Nanobody design review: a phage ClpS-domain protein

The target is a ClpS core domain-containing adaptor protein from an uncultured Caudovirales phage, possibly one domain of a longer chain. Its site pairs a helical face with a neighbouring strand edge. All structures and binding outcomes here are predicted, not measured.

Target sequence: MPEIETIVEKETETVQNIKEPEKYQVIFVNDNFTPMEFVVEALMAIFHHTKAAAEKIMIDIHEKGKGTAGVFFYEIAEQKALETTHLARSKGHPLNVEIETV

Starting nanobody: QVQLVESGGGLVQAGGSLRLSCAASGSLSRILGKGWYRQAPGKERELVAAILEGGETDYADSVKGRFTISRDNAKNTVYLQMNSLKPEDTAVYYCNFVTILYGPRRRTLYDYWGKGTPVTVSS

Predicted structure:
């Protein structure tokens, strides 16, 4: 199993030594239907914020129309955006999620 | 325009099986995930099963071991094999595709829904 990591690092070194990998922010877009408590739940469960941090981000989303839930390399940002969308839809909420370069 | 069309629903005795299919027509951007939701009368809609672009699956606890999600990417189709059906599985089943649309600076997740296929499990 360790040889798989070595192979991946070798290919990554060739490409990524030309430029640093970009990080992406996962953005929650405010709407008039998604409950504030759901936003806090998602920020805690999926993005692993403390309750206090999640509440501050939720207030920011509400007041500014959008807010950053977290910053990740692209593959993780994409996974978390999809997880959030599935969780929202499982509770009937229309929350929209965007991914944007930092 | 994009349409998701479910098929395979119907009436079945408890303990029986059904296989749901959902096919997309029209042009879709990259699909991140496909899923099945259900809504029983008077209840909230719930996620039943999802399959990610990479093949990873997730199931509601209530259906684990009984239901299996699968897909055919060449046909933009998702399936739900439902075994050992119970009366509490009675619901309208909806398929859902989550796509990602690339803009110049941001990428936006959109989802599409089928119209639903009813499943009734009689005791």
């Amino acid at each position: 199993m360790p040889e798989i990591e070595t192979i991946v690092e070798k290919e990554t070194e060739t490409v990524q030594n030309i430029k640093e990998p970009e990080k992406y922010q996962v953005i929650f877009v405010n709407d008039n239907f998604t409950p504030m408590e759901f936003v806090v739940e998602a920020l805690m469960a999926i993005f692993h914020h403390t309750k206090a941090a999640a509440e501050k981000i939720m207030i920011d989303i509400h007041e500014k129309g959008k807010g950053t839930a977290g910053v990740f390399f692209y593959e993780i940002a994409e996974q978390k955006a999809l997880e959030t969308t599935h969780l929202a839809r499982s509770k009937g909420h229309p929350l929209n999620v965007e991914i944007e370069t930092v | 325009q994009v349409q998701l069309v479910e098929s395979g629903g119907g009436l079945v005795q408890a303990g029986g099986s059904l296989r749901l299919s959902c096919a997309a027509s029209g042009s879709l951007s990259r699909i991140l995930g496909k899923g099945w939701y259900r809504q029983a009368p008077g209840k909230e809609r719930e996620l039943v099963a999802a399959i990610l672009e990479g093949g990873e699956t997730d199931y509601a606890d209530s259906v684990k071991g009984r239901f299996t999600i699968s897909r055919d990417n060449a046909k933009n189709t998702v399936y739900l094999q439902m075994n050992s059906l119970k009366p509490e599985d009675t619901a309208v089943y909806y398929c859902n595709f989550v796509t990602i649309l690339y803009g110049p600076r941001r990428r936006t997740l959109y989802d599409y829904w089928g119209k639903g296929t009813p499943v009734t499990v009689s005791s």

Numbering is sequential along each chain, not an antibody scheme. The helical face includes target Y74, E78, A81, L82, T85, H86, R89 and S90, and the strand runs from target V97 to T101. Each trial mutates the incumbent, the best design so far.

Trial 1. G33M changes a CDR1 glycine that only grazes target L82. Applied to this binder, it is predicted to benefit binding, and it is carried forward. The methionine packs against target L82 and H86, and binder D58 gains a hydrogen bond to that histidine. A flexible, nonpolar side chain probably fills space that glycine leaves empty.

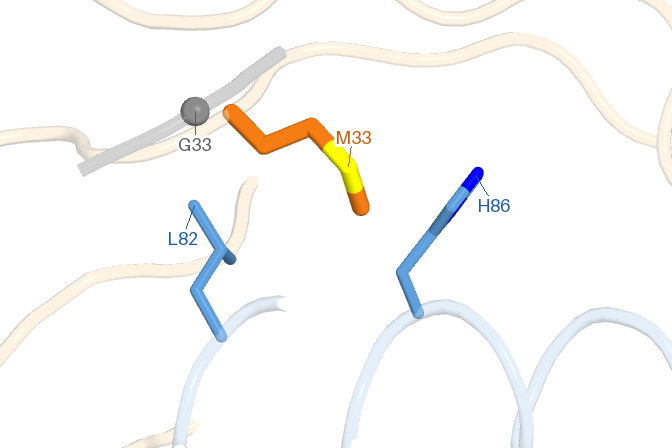
G33M beside target L82 and H86, with the old residue gray, the new one orange and the target's residues blue. Each close-up shows one of several predicted models, with close polar atoms joined by dashes; the discussion ignores those that don't recur across predictions.

Trial 2. T108V alters a CDR3 threonine in marginal contact with target V97 and E98. Against the incumbent, the variant ties on predicted affinity and is not kept. Valine rests on target E98, but a swap between such similar shapes apparently adds little.

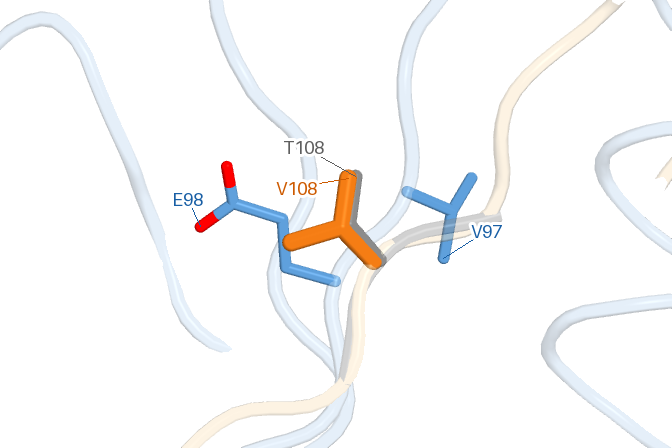
T108V with target V97 and E98.

Trial 3. Y102R+G103S+R107G+T108V reworks CDR3. Binder Y102 brushes target Y74 and E78, G103 has no steady contact, and T108 skims the strand. Binder R107 packs and hydrogen-bonds with target Y74 and pairs its backbone with target I99. The variant is predicted to outperform the incumbent and replaces it. Binder R102 now lies on target Y74 and hydrogen-bonds to target Y24, as does the backbone of binder P104, while G107 keeps the strand pairing. The loop may settle better with its arginine relocated, though no single mutation can be credited.

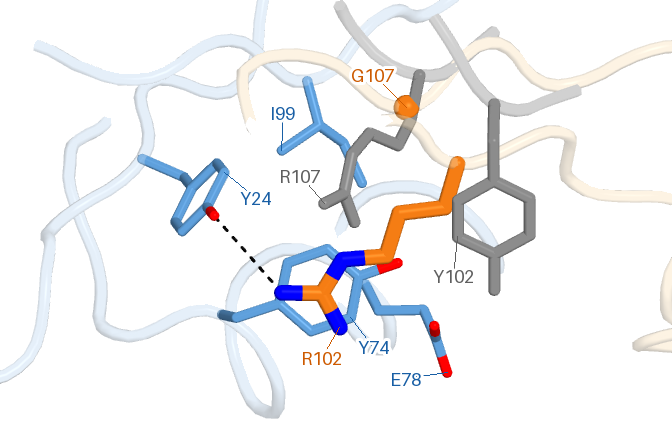
R107G and Y102R with target Y24, Y74, E78 and I99.

Trial 4. R102Y+L109F replaces the CDR3 arginine touching target Y24 and Y74 and the leucine packed on target A81. Once they are introduced, the binder is predicted to become much weaker. Binder Y102 hydrogen-bonds to target Y74 and E78, and F109 adds target L82, but the loop's bonds to target Y24 disappear. That loss or the ring's bulk at binder 109 could be responsible.

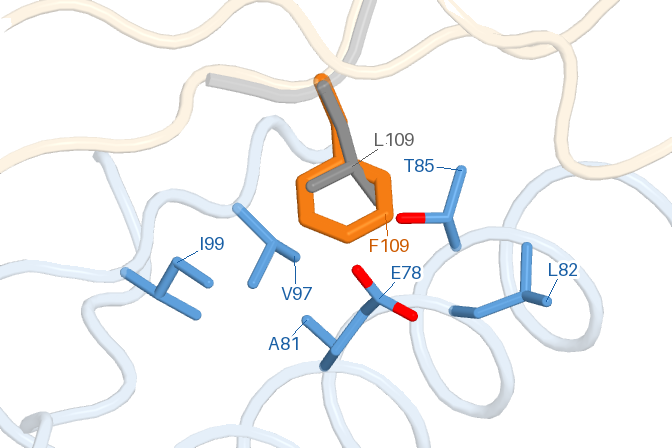
L109F among target E78, A81, L82, T85, V97 and I99.

Trial 5. R106L+L109M changes the CDR3 arginine salt-bridged to target E98 and the leucine on target A81. After these mutations, predicted affinity is lower. Binder L106 packs on target E100, and M109 reaches target L82 while binder M33 loses it. Giving up a charge pair on an acidic strand is a plausible cost, though it is not tested alone.

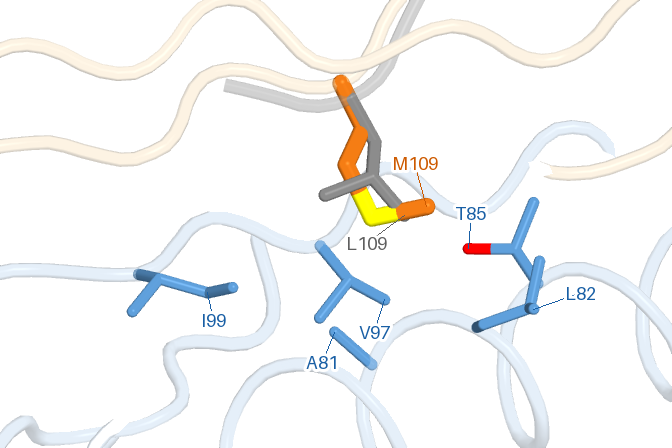
L109M among target A81, L82, T85, V97 and I99.

Trial 6. M33Y replaces the CDR1 methionine lying against target L82 and H86. It is predicted to be strongly detrimental to binding. Tyrosine touches both residues and hydrogen-bonds to the histidine, but binder D58 loses its own bond there. With methionine also ahead of glycine, this spot seems to want filling by something slimmer and more pliable than a ring.

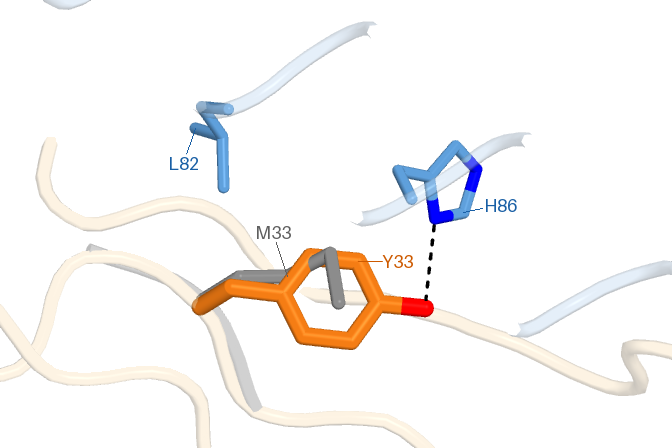
M33Y with target L82 and H86.

Trial 7. A50M+R105Y changes a CDR2 alanine just reaching target H86 and a CDR3 arginine that packs and pairs backbones with target T101. Against the incumbent, the variant loses on predicted affinity. Binder M50 packs on target H86, while Y105 keeps only the backbone bond. Crowding near the histidine is possible, but the contacts do not settle the cause.

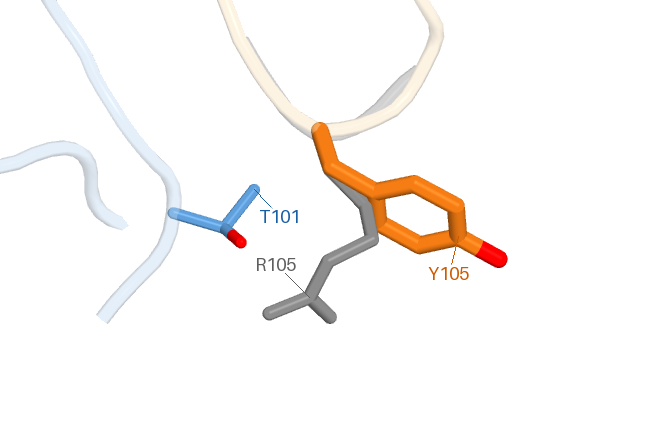
R105Y beside target T101.

Trial 8. V98W enlarges a CDR3 valine seated on target L82 and T85. The binder is predicted to underperform the incumbent by a wide margin. Tryptophan extends to target H86 and R89, and binder D58 again loses its bond to the histidine. The large ring probably disturbs a close fit against the helix.

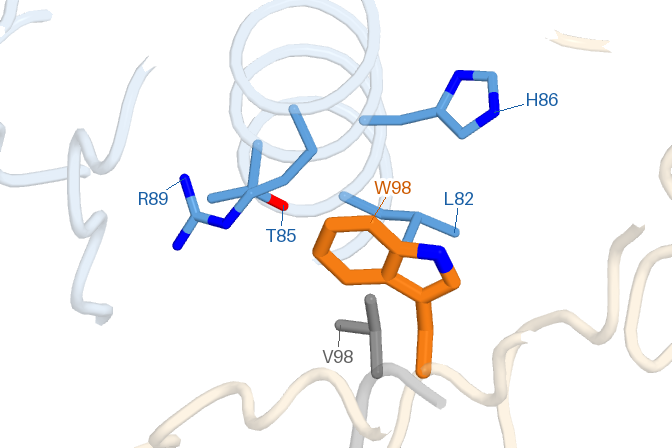
V98W against target L82, T85, H86 and R89.

Trial 9. T99V+R105G changes a CDR3 threonine with no steady target contact and the arginine lying along target T101. With both introduced, the binder is predicted to become tighter, and it is the new incumbent. Binder V99 stays off the target, and G105 preserves the backbone bond. Binder R102 gains a hydrogen bond to target Y74, and binder V108 and L109 gain packing on target E98 and L82 respectively. The benefit may come indirectly, through loop shape.

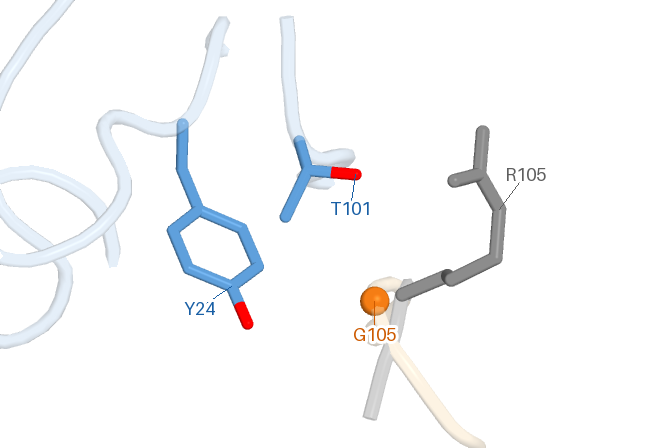
R105G with target Y24 and T101.

Trial 10. I100Y+D111Y replaces a CDR3 isoleucine lightly touching target Y74, E78 and I99, and the aspartate salt-bridged to target R89. After these mutations, predicted affinity is far lower. The complex is too uncertain for its contacts to be read. Removing the charge partner of target R89 and adding bulky rings are both plausible causes.

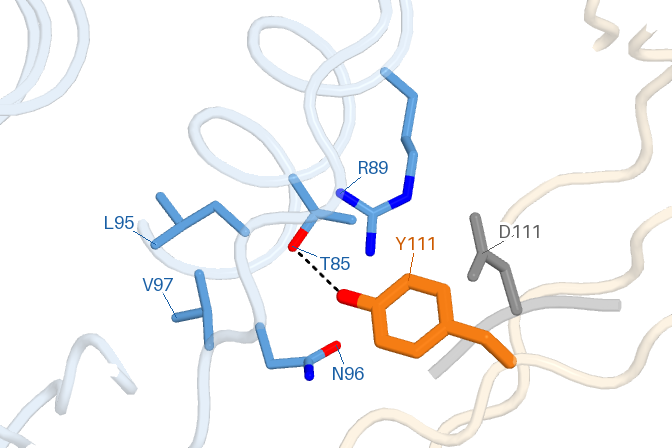
D111Y with target T85, R89, L95, N96 and V97.

Trial 11. E56R reverses the charge of a CDR2 residue with no lasting target contact. It is predicted to be neutral for binding, and the incumbent stays. Arginine finds no partner either, which probably explains why charge matters little here.

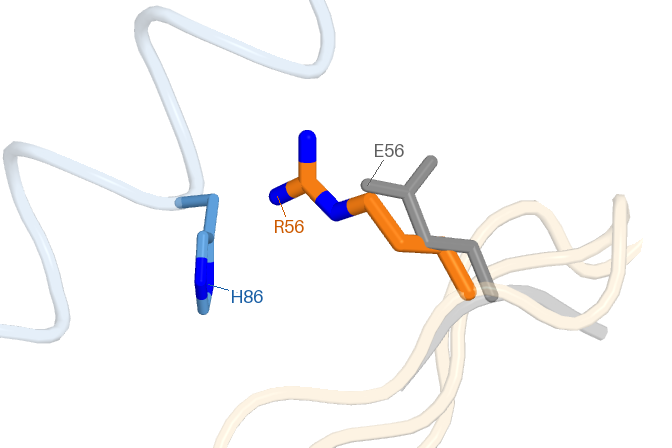
E56R with target H86.

Trial 12. V98A+I100V+V108I+L109H alters nonpolar CDR3 residues. Binder V98 touches target T85, I100 lightly meets the site, and V108 rests on target E98. Binder L109 packs on target A81 and L82 and pairs its backbone with target V97. The variant loses heavily on predicted affinity, and no reliable binding arrangement emerges. Shrinking side chains while putting polar histidine on a nonpolar patch may undermine the core.

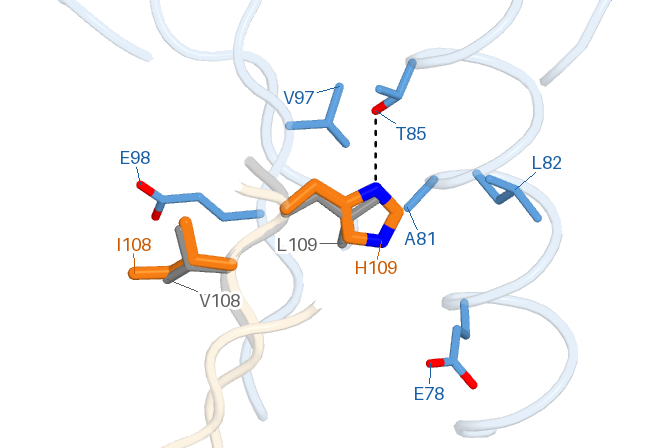
L109H and V108I with target E78, A81, L82, T85, V97 and E98.

Trial 13. L32M+R102L+G107R+L109I spans CDR1 and CDR3. Binder L32 packs on target E78 and L82, R102 engages target Y74, G107 pairs with target I99, and L109 bridges helix and strand. The binder is predicted to fall far short of the incumbent. Binder M32 keeps the same partners, L102 loses contact, R107 takes over target Y74, and I109 trades target L82 for T85 and V97. Undoing the arginine relocation of trial 3 may contribute, as may isoleucine's different branching.

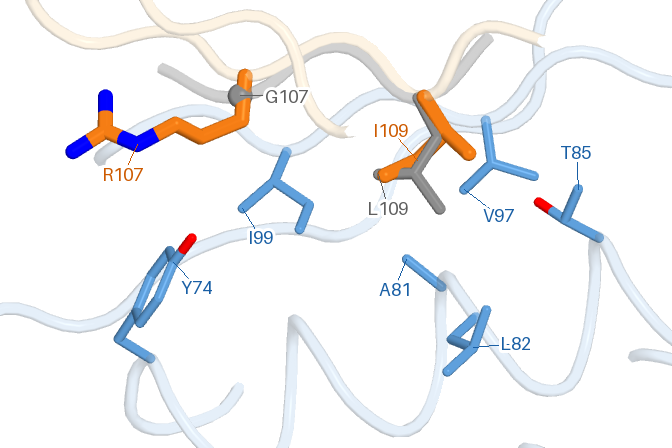
L109I and G107R with target Y74, A81, L82, T85, V97 and I99.

Trial 14. E53I+Y110K replaces a CDR2 glutamate close to the like-charged target E78 and a CDR3 tyrosine without steady contact. Once they are introduced, the binder is predicted to become tighter, and both are carried forward. Neither new residue holds a target contact. Binder R30 now packs on target E78 and binder Y37 hydrogen-bonds to the backbone of target S90, although binder R102 leaves target Y74. Relief of charge repulsion is a likely reason, but the lysine may also help.

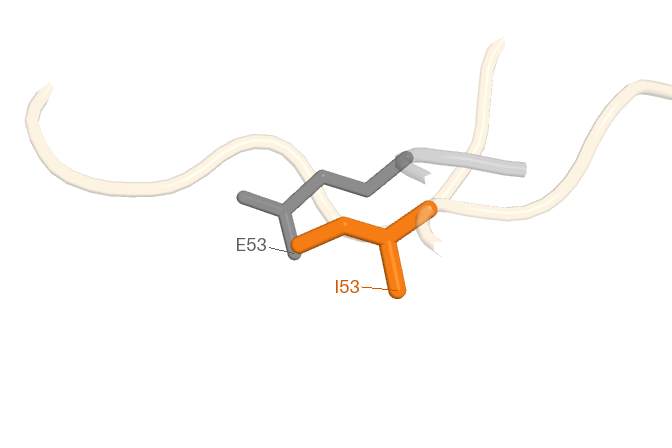
E53I, with no target residue near enough to be drawn.

Trial 15. G105R+G107R+V108T+K110Y restores starting residues in CDR3. The binder's glycines pair with target T101 and I99, its V108 rests on target E98, and its K110 has no steady partner. After these mutations, predicted affinity is much lower. Binder R105 forms a salt bridge with target E100 and R107 bonds to target Y74, yet binder Y37 and I100 lose their hold on target S90 and I99 respectively. The arginines may gain local contacts at the expense of overall fit.

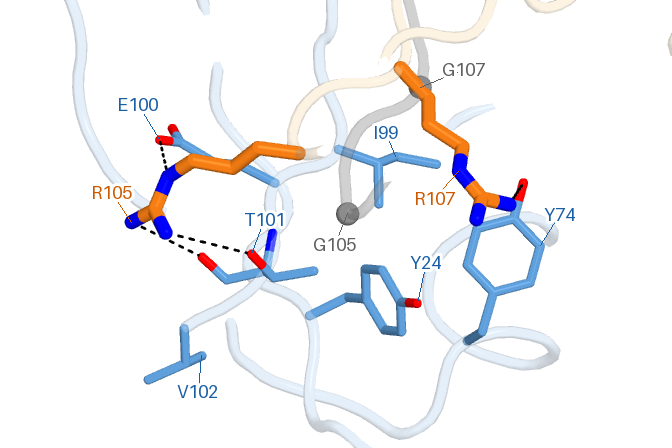
G105R and G107R with target Y24, Y74, I99, E100, T101 and V102.

Trial 16. R30H+L52A replaces the CDR1 arginine salt-bridged to target E78 and the CDR2 leucine on target L82. The pair is predicted to be neutral for binding and is not kept. Both positions lose contact, but binder R102 picks up target E78 and binder M33 returns to target L82, which may compensate.

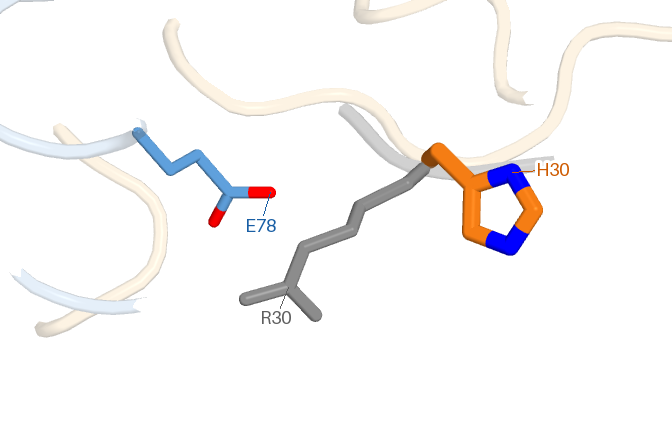
R30H with target E78.

The best design comes from trial 14 and carries G33M+E53I+T99V+Y102R+G103S+R105G+R107G+T108V+Y110K. It is predicted to bind far better than the start, with a confidently modelled interface.

Final nanobody: QVQLVESGGGLVQAGGSLRLSCAASGSLSRILMKGWYRQAPGKERELVAAILIGGETDYADSVKGRFTISRDNAKNTVYLQMNSLKPEDTAVYYCNFVVILRSPGRGVLKDYWGKGTPVTVSS

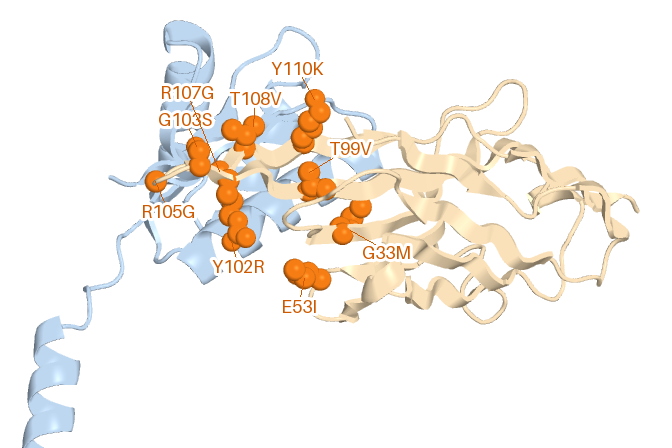
The final complex, with the target pale blue, the binder pale orange and side chains that differ from the start as orange spheres.

The predictions favor moderately sized nonpolar side chains against target A81, L82, T85 and H86, supplied by binder L32, M33, V98 and L109. Methionine at binder 33 has the most direct support. Aromatic rings at binder 33 or 98 fare badly, and every variant replacing binder L109 loses, though always alongside other mutations.

Along the strand, the predictions favor backbone pairing of binder G105, G107 and L109 with target T101, I99 and V97, without a need for long side chains at the glycine positions. Around this core, the preferred design places binder D111 at target R89, binder R106 at target E98, binder D58 at target H86 and binder Y37 at target S90. Target E78 appears to suit a nearby arginine, from binder 30 or 102, and no neighbouring acid. Avoid adding bulk merely to gain contacts, especially where it displaces an existing polar bond.